# Side-chain swaps in a minibinder against a SiaC family domain

The binder covers a largely helical face of its target, a SiaC family regulatory phosphoprotein domain-containing protein from unclassified Bacteroidota. This surface includes a short loop and mixes charged side chains with nonpolar ones. The 85-residue minibinder meets it mainly through two helices. All structures and binding effects described here come from computation, not from measurement.

Target sequence: MKPLIIEPTFDTPEIVLDKQKGHFSFSGRSMPENPKEFFNPIIEWIDSYMKNPLNETHVIFKLEYFNTVSSRRIMEILEQFSELLNSGNKIKIDWYYEENDLDMKKAGEEFSIIVGIPIETLIVN

Starting binder sequence: MKKIVSIIIKLRADSKADEKAIKKLLDDLKKAFEDSDDDVEFDYKSDNGIFTLYISMDEDDFFEILLFVAREILRFIKKLEKKKQ

Modelled complex:
Amino acid sequence: MKPLIIEPTFDTPEIVLDKQKGHFSFSGRSMPENPKEFFNPIIEWIDSYMKNPLNETHVIFKLEYFNTVSSRRIMEILEQFSELLNSGNKIKIDWYYEENDLDMKKAGEEFSIIVGIPIETLIVN
Amino acid sequence: MKKIVSIIIKLRADSKADEKAIKKLLDDLKKAFEDSDDDVEFDYKSDNGIFTLYISMDEDDFFEILLFVAREILRFIKKLEKKKQ
């Protein structure tokens, strides 16, 4: 399965989805001008990954900002990964926030409740 | 067999500036659901500073969609309060 690697811009996050290395990360700012064009390949990659996932999947979110349209897509991505819990696979989700950005910490906690998946909130060092 | 549930939410704007901002939020929410491939239908109408939201979804998604919409509205209210300070 080929990795999906998207370089960051000011308006779009870095995406690294690599099954062979076991690396799954979303970092930076998310306010894409064309949200469907940006997120659809990511959603499709994760759909394909779920057909034969690793025994343990570790996902890292290190977002600085995201808008409302991105918020819905992040929720959908988390819902996709939450299906690992139903199949008996292990999932670990780390949600990083800057010490002065308690709104971002709260976002990770709220997504955990909404999706029903454990999310560990961690301070960026 | 799918079961559809519907929610109606009313939001009242306190000013013309708030009306514009609420309209922006609701347009963004409508786009968020339209860009998604799920069965969520979202629409709204406004009358005399009151916005009525109409949301329908599969019963199995009720909790998640309700909490998502509530979260986005709350984030927005906090942003409006920060701008006024």
């Amino acid at each position: 399965m080929k990795p999906l690697i998207i370089e960051p811009t000011f308006d779009t996050p870095e995406i690294v989805l690599d099954k062979q290395k076991g690396h799954f990360s979303f970092s930076g700012r998310s306010m894409p001008e064309n949200p469907k064009e940006f997120f659809n390949p990511i959603i499709e990659w994760i759909d394909s990954y779920m057909k034969n996932p690793l025994n343990e999947t570790h996902v890292i979110f290190k977002l600085e900002y995201f808008n409302t349209v991105s918020s819905r897509r992040i929720m959908e991505i988390l819902e996709q990964f939450s299906e690992l819990l139903n199949s008996g696979n292990k999932i670990k989700i780390d949600w990083y926030y800057e010490e002065n950005d308690l709104d971002m910490k709260k976002a990770g906690e709220e997504f955990s409740i909404i999706v029903g998946i454990p999310i560990e909130t961690l301070i960026v060092n | 067999m799918k079961k559809i549930v519907s929610i109606i939410i009313k939001l009242r704007a306190d000013s013309k500036a708030d009306e514009k901002a609420i309209k922006k939020l609701l347009d963004d929410l409508k786009k968020a659901f339209e860009d998604s491939d799920d069965d969520v239908e979202f629409d709204y109408k406004s009358d005399n500073g009151i916005f009525t939201l109409y949301i329908s979804m599969d019963e199995d998604d009720f909790f998640e969609i309700l909490l998502f919409v509530a979260r986005e509205i709350l984030r927005f209210i906090k942003k409006l309060e920060k701008k006024k300070q």

Every swap is in the binder. Each mutant is made from the running best, initially the starting design, and compared with it.

## 1. K79I

The binder's K79, in helix 2, has no lasting contact with the target. Swapping it for isoleucine leaves predicted binding essentially unchanged, and the starting design remains the running best. I79 finds no steady partner either, which probably explains the indifference. Elsewhere, the binder's D35 gains contacts while its S36 loses a hydrogen bond.

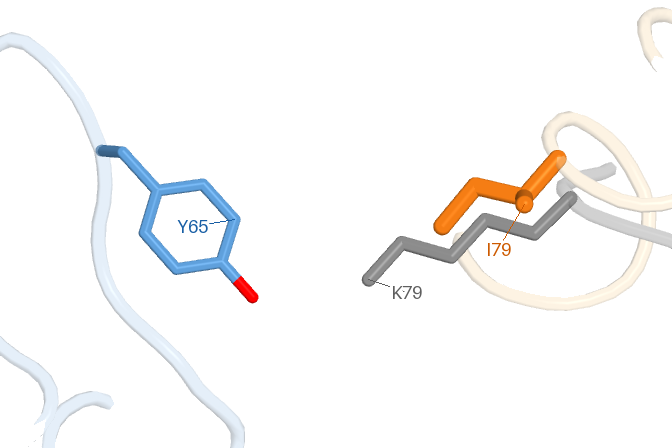
The K79I swap near target Y65, with the old side chain in gray, the new one in orange and target residues in blue. These views use one predicted model apiece and draw its polar contacts as dashes; only those that persist from model to model count as bonds in the text.

## 2. S36F

In helix 1, the binder's S36 forms a hydrogen bond to the target's E76. With phenylalanine here, the mutant is less likely to bind, by the model, and is set aside. The ring lies against target R72 and E76 but cannot replace the hydrogen bond, and it may be too bulky for this charged spot.

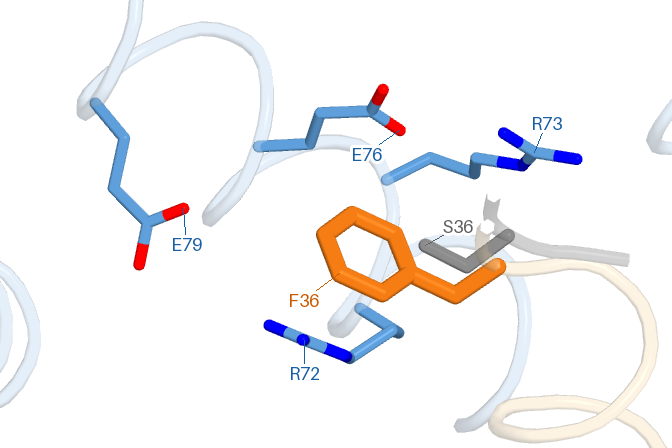
The S36F swap with target R72, R73, E76 and E79.

## 3. F63I and L67I

Both swaps fall in binder helix 2, where F63 has no steady contact with the target and L67 rests against the target's I114. Together they are predicted to weaken binding, and neither is kept. The model cannot place the mutant with confidence. Isoleucine branches close to the backbone and suits a helix less well than leucine, while losing the ring of F63 could disturb the binder's own packing. Either swap could be responsible.

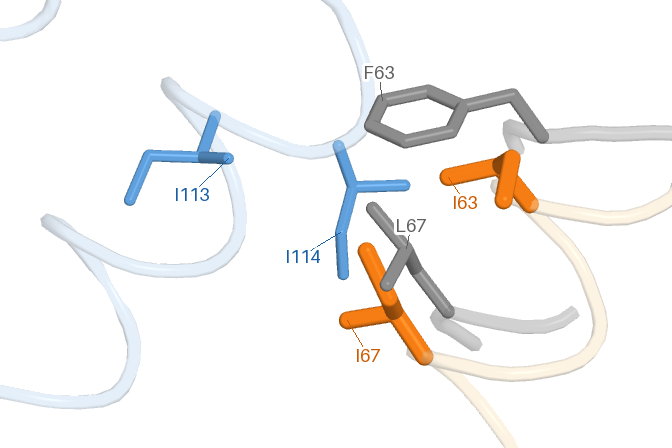
The L67I and F63I swaps with target I113 and I114.

## 4. D28V

The binder's D28, in helix 1, lies against the target's T68. Valine in its place is predicted to weaken binding greatly, so the aspartate stays. No reliable arrangement of the complex emerges. The original contact hardly explains so large a loss, though a branched, nonpolar residue may suit this part of the helix poorly.

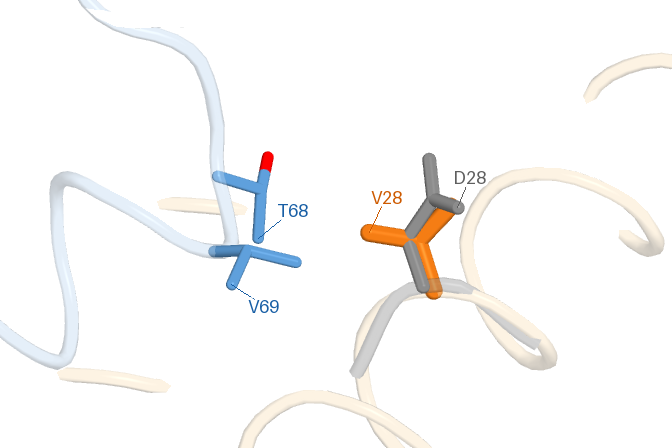
The D28V swap with target T68 and V69.

## 5. A32L and D35I

In binder helix 1, A32 sits against target V69 and R72, and D35 has a backbone hydrogen bond with target R73. By the model, the double mutant is far less likely to bind, and it is discarded. Its position on the target is uncertain. Leucine may crowd a space that fits alanine, or isoleucine may remove a useful polar group; the pair does not distinguish these possibilities.

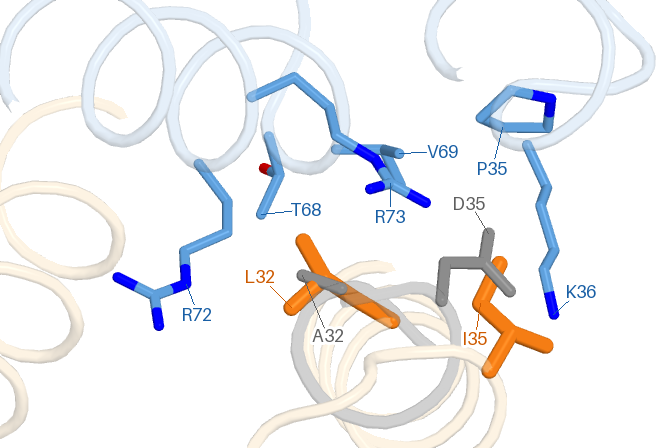
The A32L and D35I swaps with target P35, K36, T68, V69, R72 and R73.

## 6. E72D

From helix 2, the binder's E72 hydrogen-bonds to target T68 and S71 and also leans on T68. Shortening it to aspartate is predicted to weaken binding severely, and the swap is rejected. The model finds no dependable placement. Since the charge is preserved, the likely problem is reach: one methylene fewer may leave the carboxylate short of the target's hydroxyl groups.

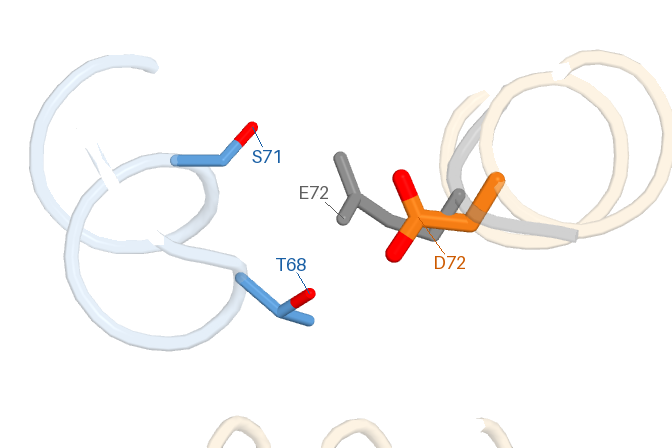
The E72D swap with target T68 and S71.

## 7. A32H and R71L

Binder A32 touches target V69 and R72. Binder R71, in helix 2, lies across target A107, E110 and I114, with a salt bridge to E110 and a hydrogen bond to target S71. The mutant is much less likely to bind, by the model, and goes no further. Without a trustworthy complex, the cause is open. Leucine gives up the arginine's polar bonds, but histidine at the small alanine site could be damaging by itself.

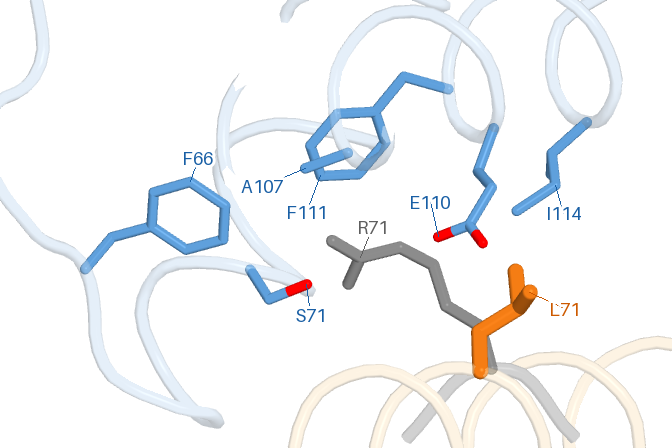
The R71L swap with target F66, S71, A107, E110, F111 and I114.

## 8. E72Y

Tyrosine replaces binder E72, the hydrogen-bond partner of target T68 and S71. The swap is predicted to weaken binding sharply and is dropped. The binder has no well-defined position on the target. Tyrosine can form hydrogen bonds, but its rigid ring probably cannot put a hydroxyl where glutamate puts its carboxylate.

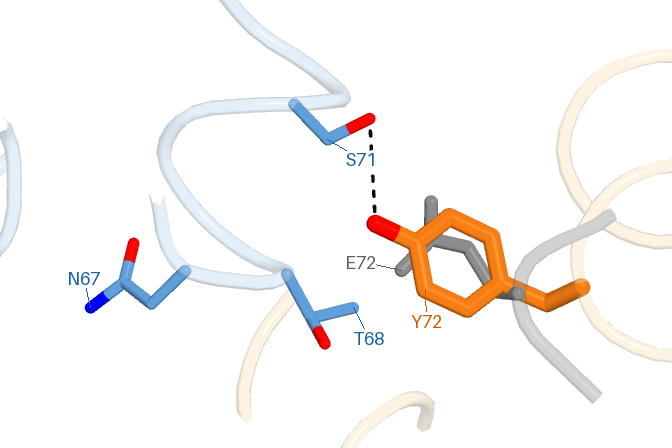
The E72Y swap with target N67, T68 and S71.

## 9. D38I and E72D

Binder D38, in the loop after helix 1, forms a salt bridge with target R72 but also sits near the like charge of target E76. Binder E72 bonds to target T68 and S71. The model makes this mutant far less likely to bind, and both swaps are abandoned. The complex is unresolved. E72D causes a large predicted loss alone, so little can be learned about D38I.

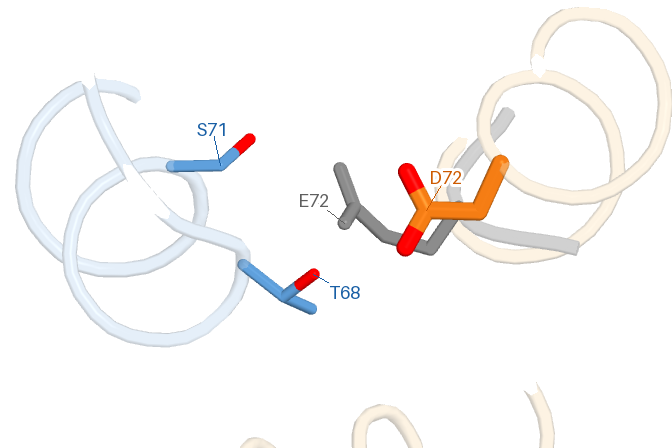
The E72D swap with target T68 and S71.

## 10. F33A and E72A

Alanine replaces both binder F33, which contacts target R72 from helix 1, and binder E72, which bonds to target T68 and S71. These swaps are predicted to weaken binding drastically, leaving the running best as it was. No convincing complex is obtained. The loss agrees with the other swaps of binder E72, although removing the aromatic ring may contribute.

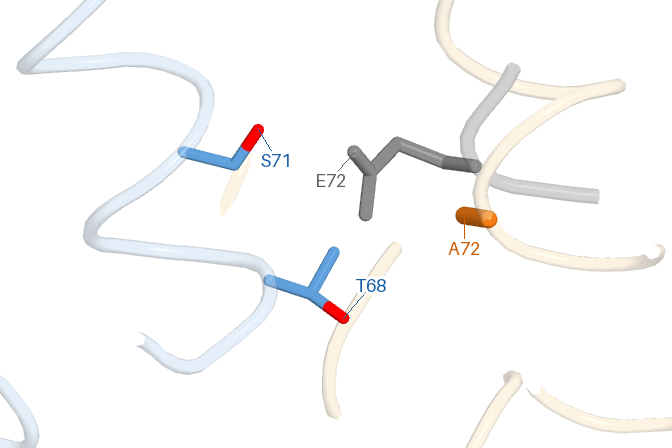
The E72A swap with target T68 and S71.

## 11. S36H and R71K

Binder S36 hydrogen-bonds to target E76, while binder R71 bonds to target S71 and E110 and touches A107 and I114. The mutant is about as likely to bind as the running best, by the model, and is not adopted. H36 retains the hydrogen bond and rests against target R72 and E76. K71 loses the arginine's polar bonds but lies along target E110, F111 and I114. Those bonds may be dispensable, or the swaps may offset each other.

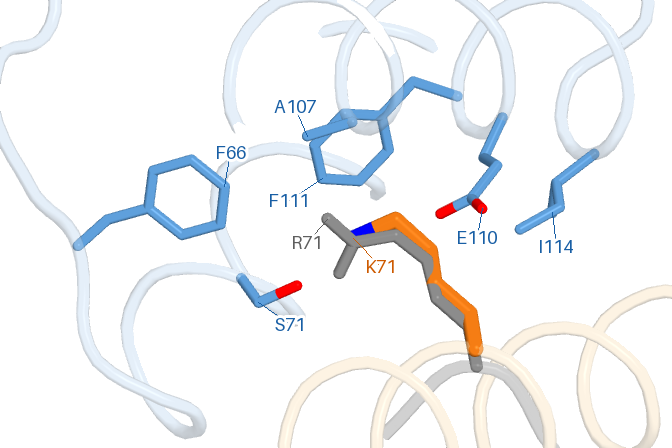
The R71K swap with target F66, S71, A107, E110, F111 and I114.

## 12. F33S

The ring of binder F33 lies against the target's R72. Serine here is predicted to weaken binding, so phenylalanine is retained. S33 has no persistent contact with the target. The ring probably offers a useful surface to the arginine, and it may also support the binder's fold.

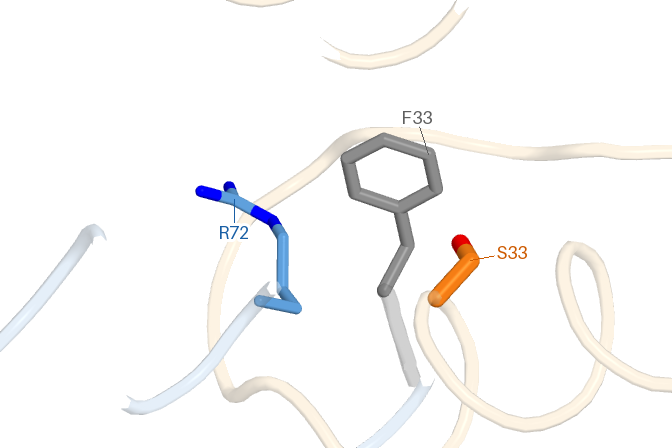
The F33S swap with target R72.

## 13. R71F

This swap changes only binder R71, with its hydrogen bond to target S71, salt bridge to E110 and contacts with A107 and I114. Phenylalanine is predicted to strengthen binding, and the mutant becomes the running best. F71 settles against target A107, E110, F111 and I114. This mostly nonpolar patch appears to suit a broad ring well enough to outweigh the lost polar bonds. Binder D35 also gains contacts, but the same ones appear in mutants 1 and 11 without a predicted benefit.

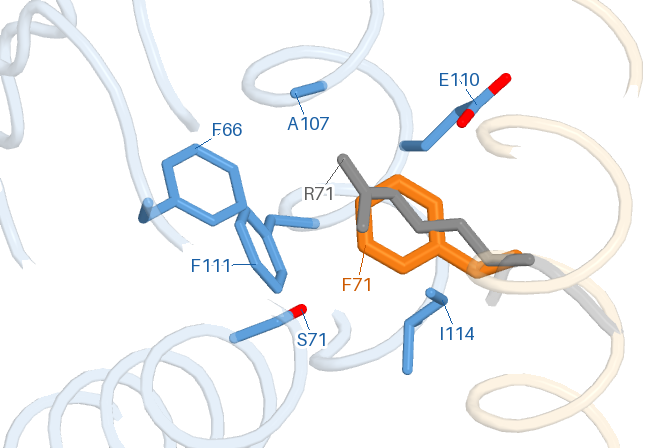
The R71F swap with target F66, S71, A107, E110, F111 and I114.

## 14. S36V

In the running best, which now carries F71, binder S36 only grazes target R72, R73 and E76. With valine, the mutant is more likely to bind, by the model, and the swap is carried forward. V36 nestles against these same residues, and binder D37 gains a salt bridge to target R72. A compact nonpolar group probably fits against the hydrocarbon stems of these charged side chains without the bulk of phenylalanine.

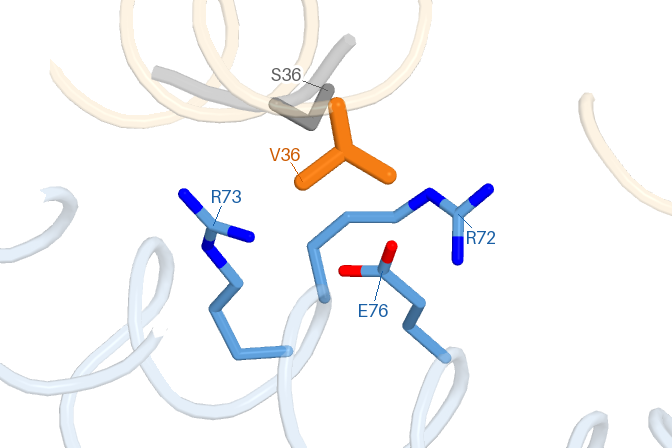
The S36V swap with target R72, R73 and E76.

## 15. Y44F and E64R

Binder Y44, in strand 2, has no regular contact with the target. Binder E64, in helix 2, touches target M75 and lies near the like charge of target E79. The pair is predicted to strengthen binding and joins the running best. R64 keeps the M75 contact and forms a salt bridge with E79, though it also approaches the positive R72 of the target. Turning repulsion into attraction is a plausible explanation. F44 still has no steady target contact, but its contribution cannot be separated.

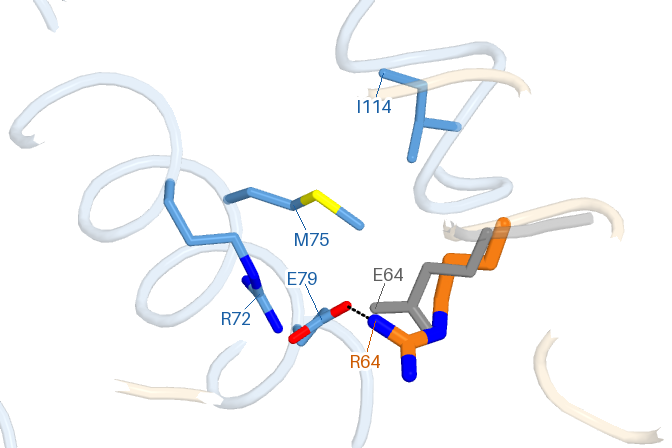
The E64R swap with target R72, M75, E79 and I114.

## 16. V36L and R75F

Binder V36 contacts target R72, R73 and E76. Binder R75, in helix 2, rests on target F66 and hydrogen-bonds to its backbone. By the model this mutant is less likely to bind, and neither swap is retained. L36 touches the same residues as valine, whereas F75 leaves F66 and meets target D103. The lost backbone bond is a reasonable suspect, although leucine's extra bulk may also matter.

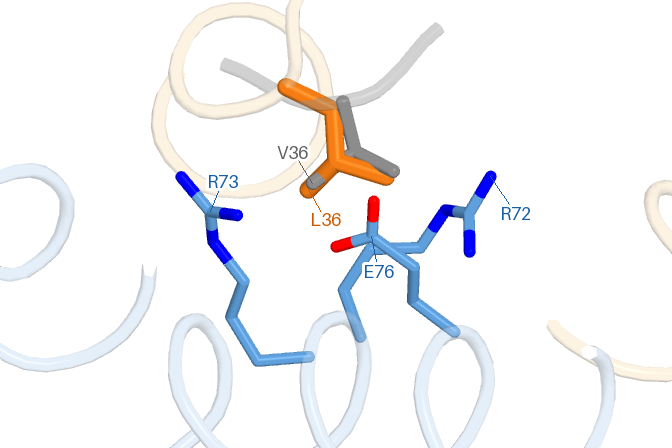
The V36L swap with target R72, R73 and E76.

## 17. L74G and K78S

In binder helix 2, L74 makes no sustained contact with the target, and K78 lies near the like charge of target K106. Swapping both is predicted to strengthen binding, and the mutant takes over as the running best. S78 removes that charge conflict and hydrogen-bonds to target D103, which may account for the gain. G74 has no steady target contact, and glycine usually destabilizes helices, but neither swap is tested alone.

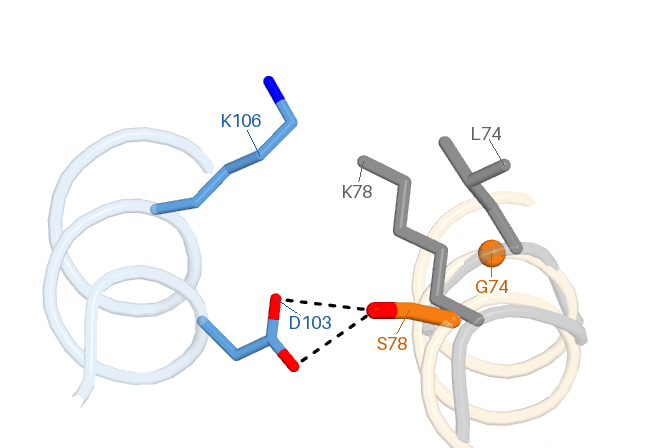
The K78S and L74G swaps with target D103 and K106.

## The final design and what the target favors

The best design overall is mutant 17, which carries S36V, Y44F, E64R, R71F, L74G and K78S. By the model, it is far more likely to bind than the starting design, and its interface is predicted with confidence.

Final binder sequence: MKKIVSIIIKLRADSKADEKAIKKLLDDLKKAFEDVDDDVEFDFKSDNGIFTLYISMDEDDFFRILLFVAFEIGRFISKLEKKKQ

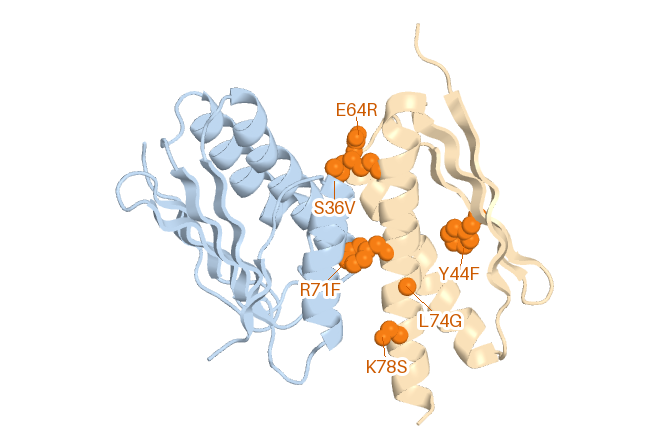
The final complex, with the target in pale blue, the binder in pale orange and the side chains that differ from the start as orange spheres.

On binder helix 2, the predictions favor a glutamate at position 72 to reach target T68 and S71, and an aromatic ring at 71 against target A107, E110, F111 and I114. Binder L67 and F68 extend the nonpolar contact to target I114 and M75, respectively. Evidence from paired swaps supports arginine at 64 opposite target E79, arginine at 75 for the backbone of target F66, and a small polar residue at 78 beside target D103, which also pairs with binder K82.

On helix 1, the predictions favor a compact nonpolar residue at 36 against target R72, R73 and E76, and retaining D28 and F33. They argue against shortening or enlarging binder E72 and against phenylalanine at 36. More tentatively, they also disfavor bulky residues at binder position 32 and like charges facing target E79 and K106.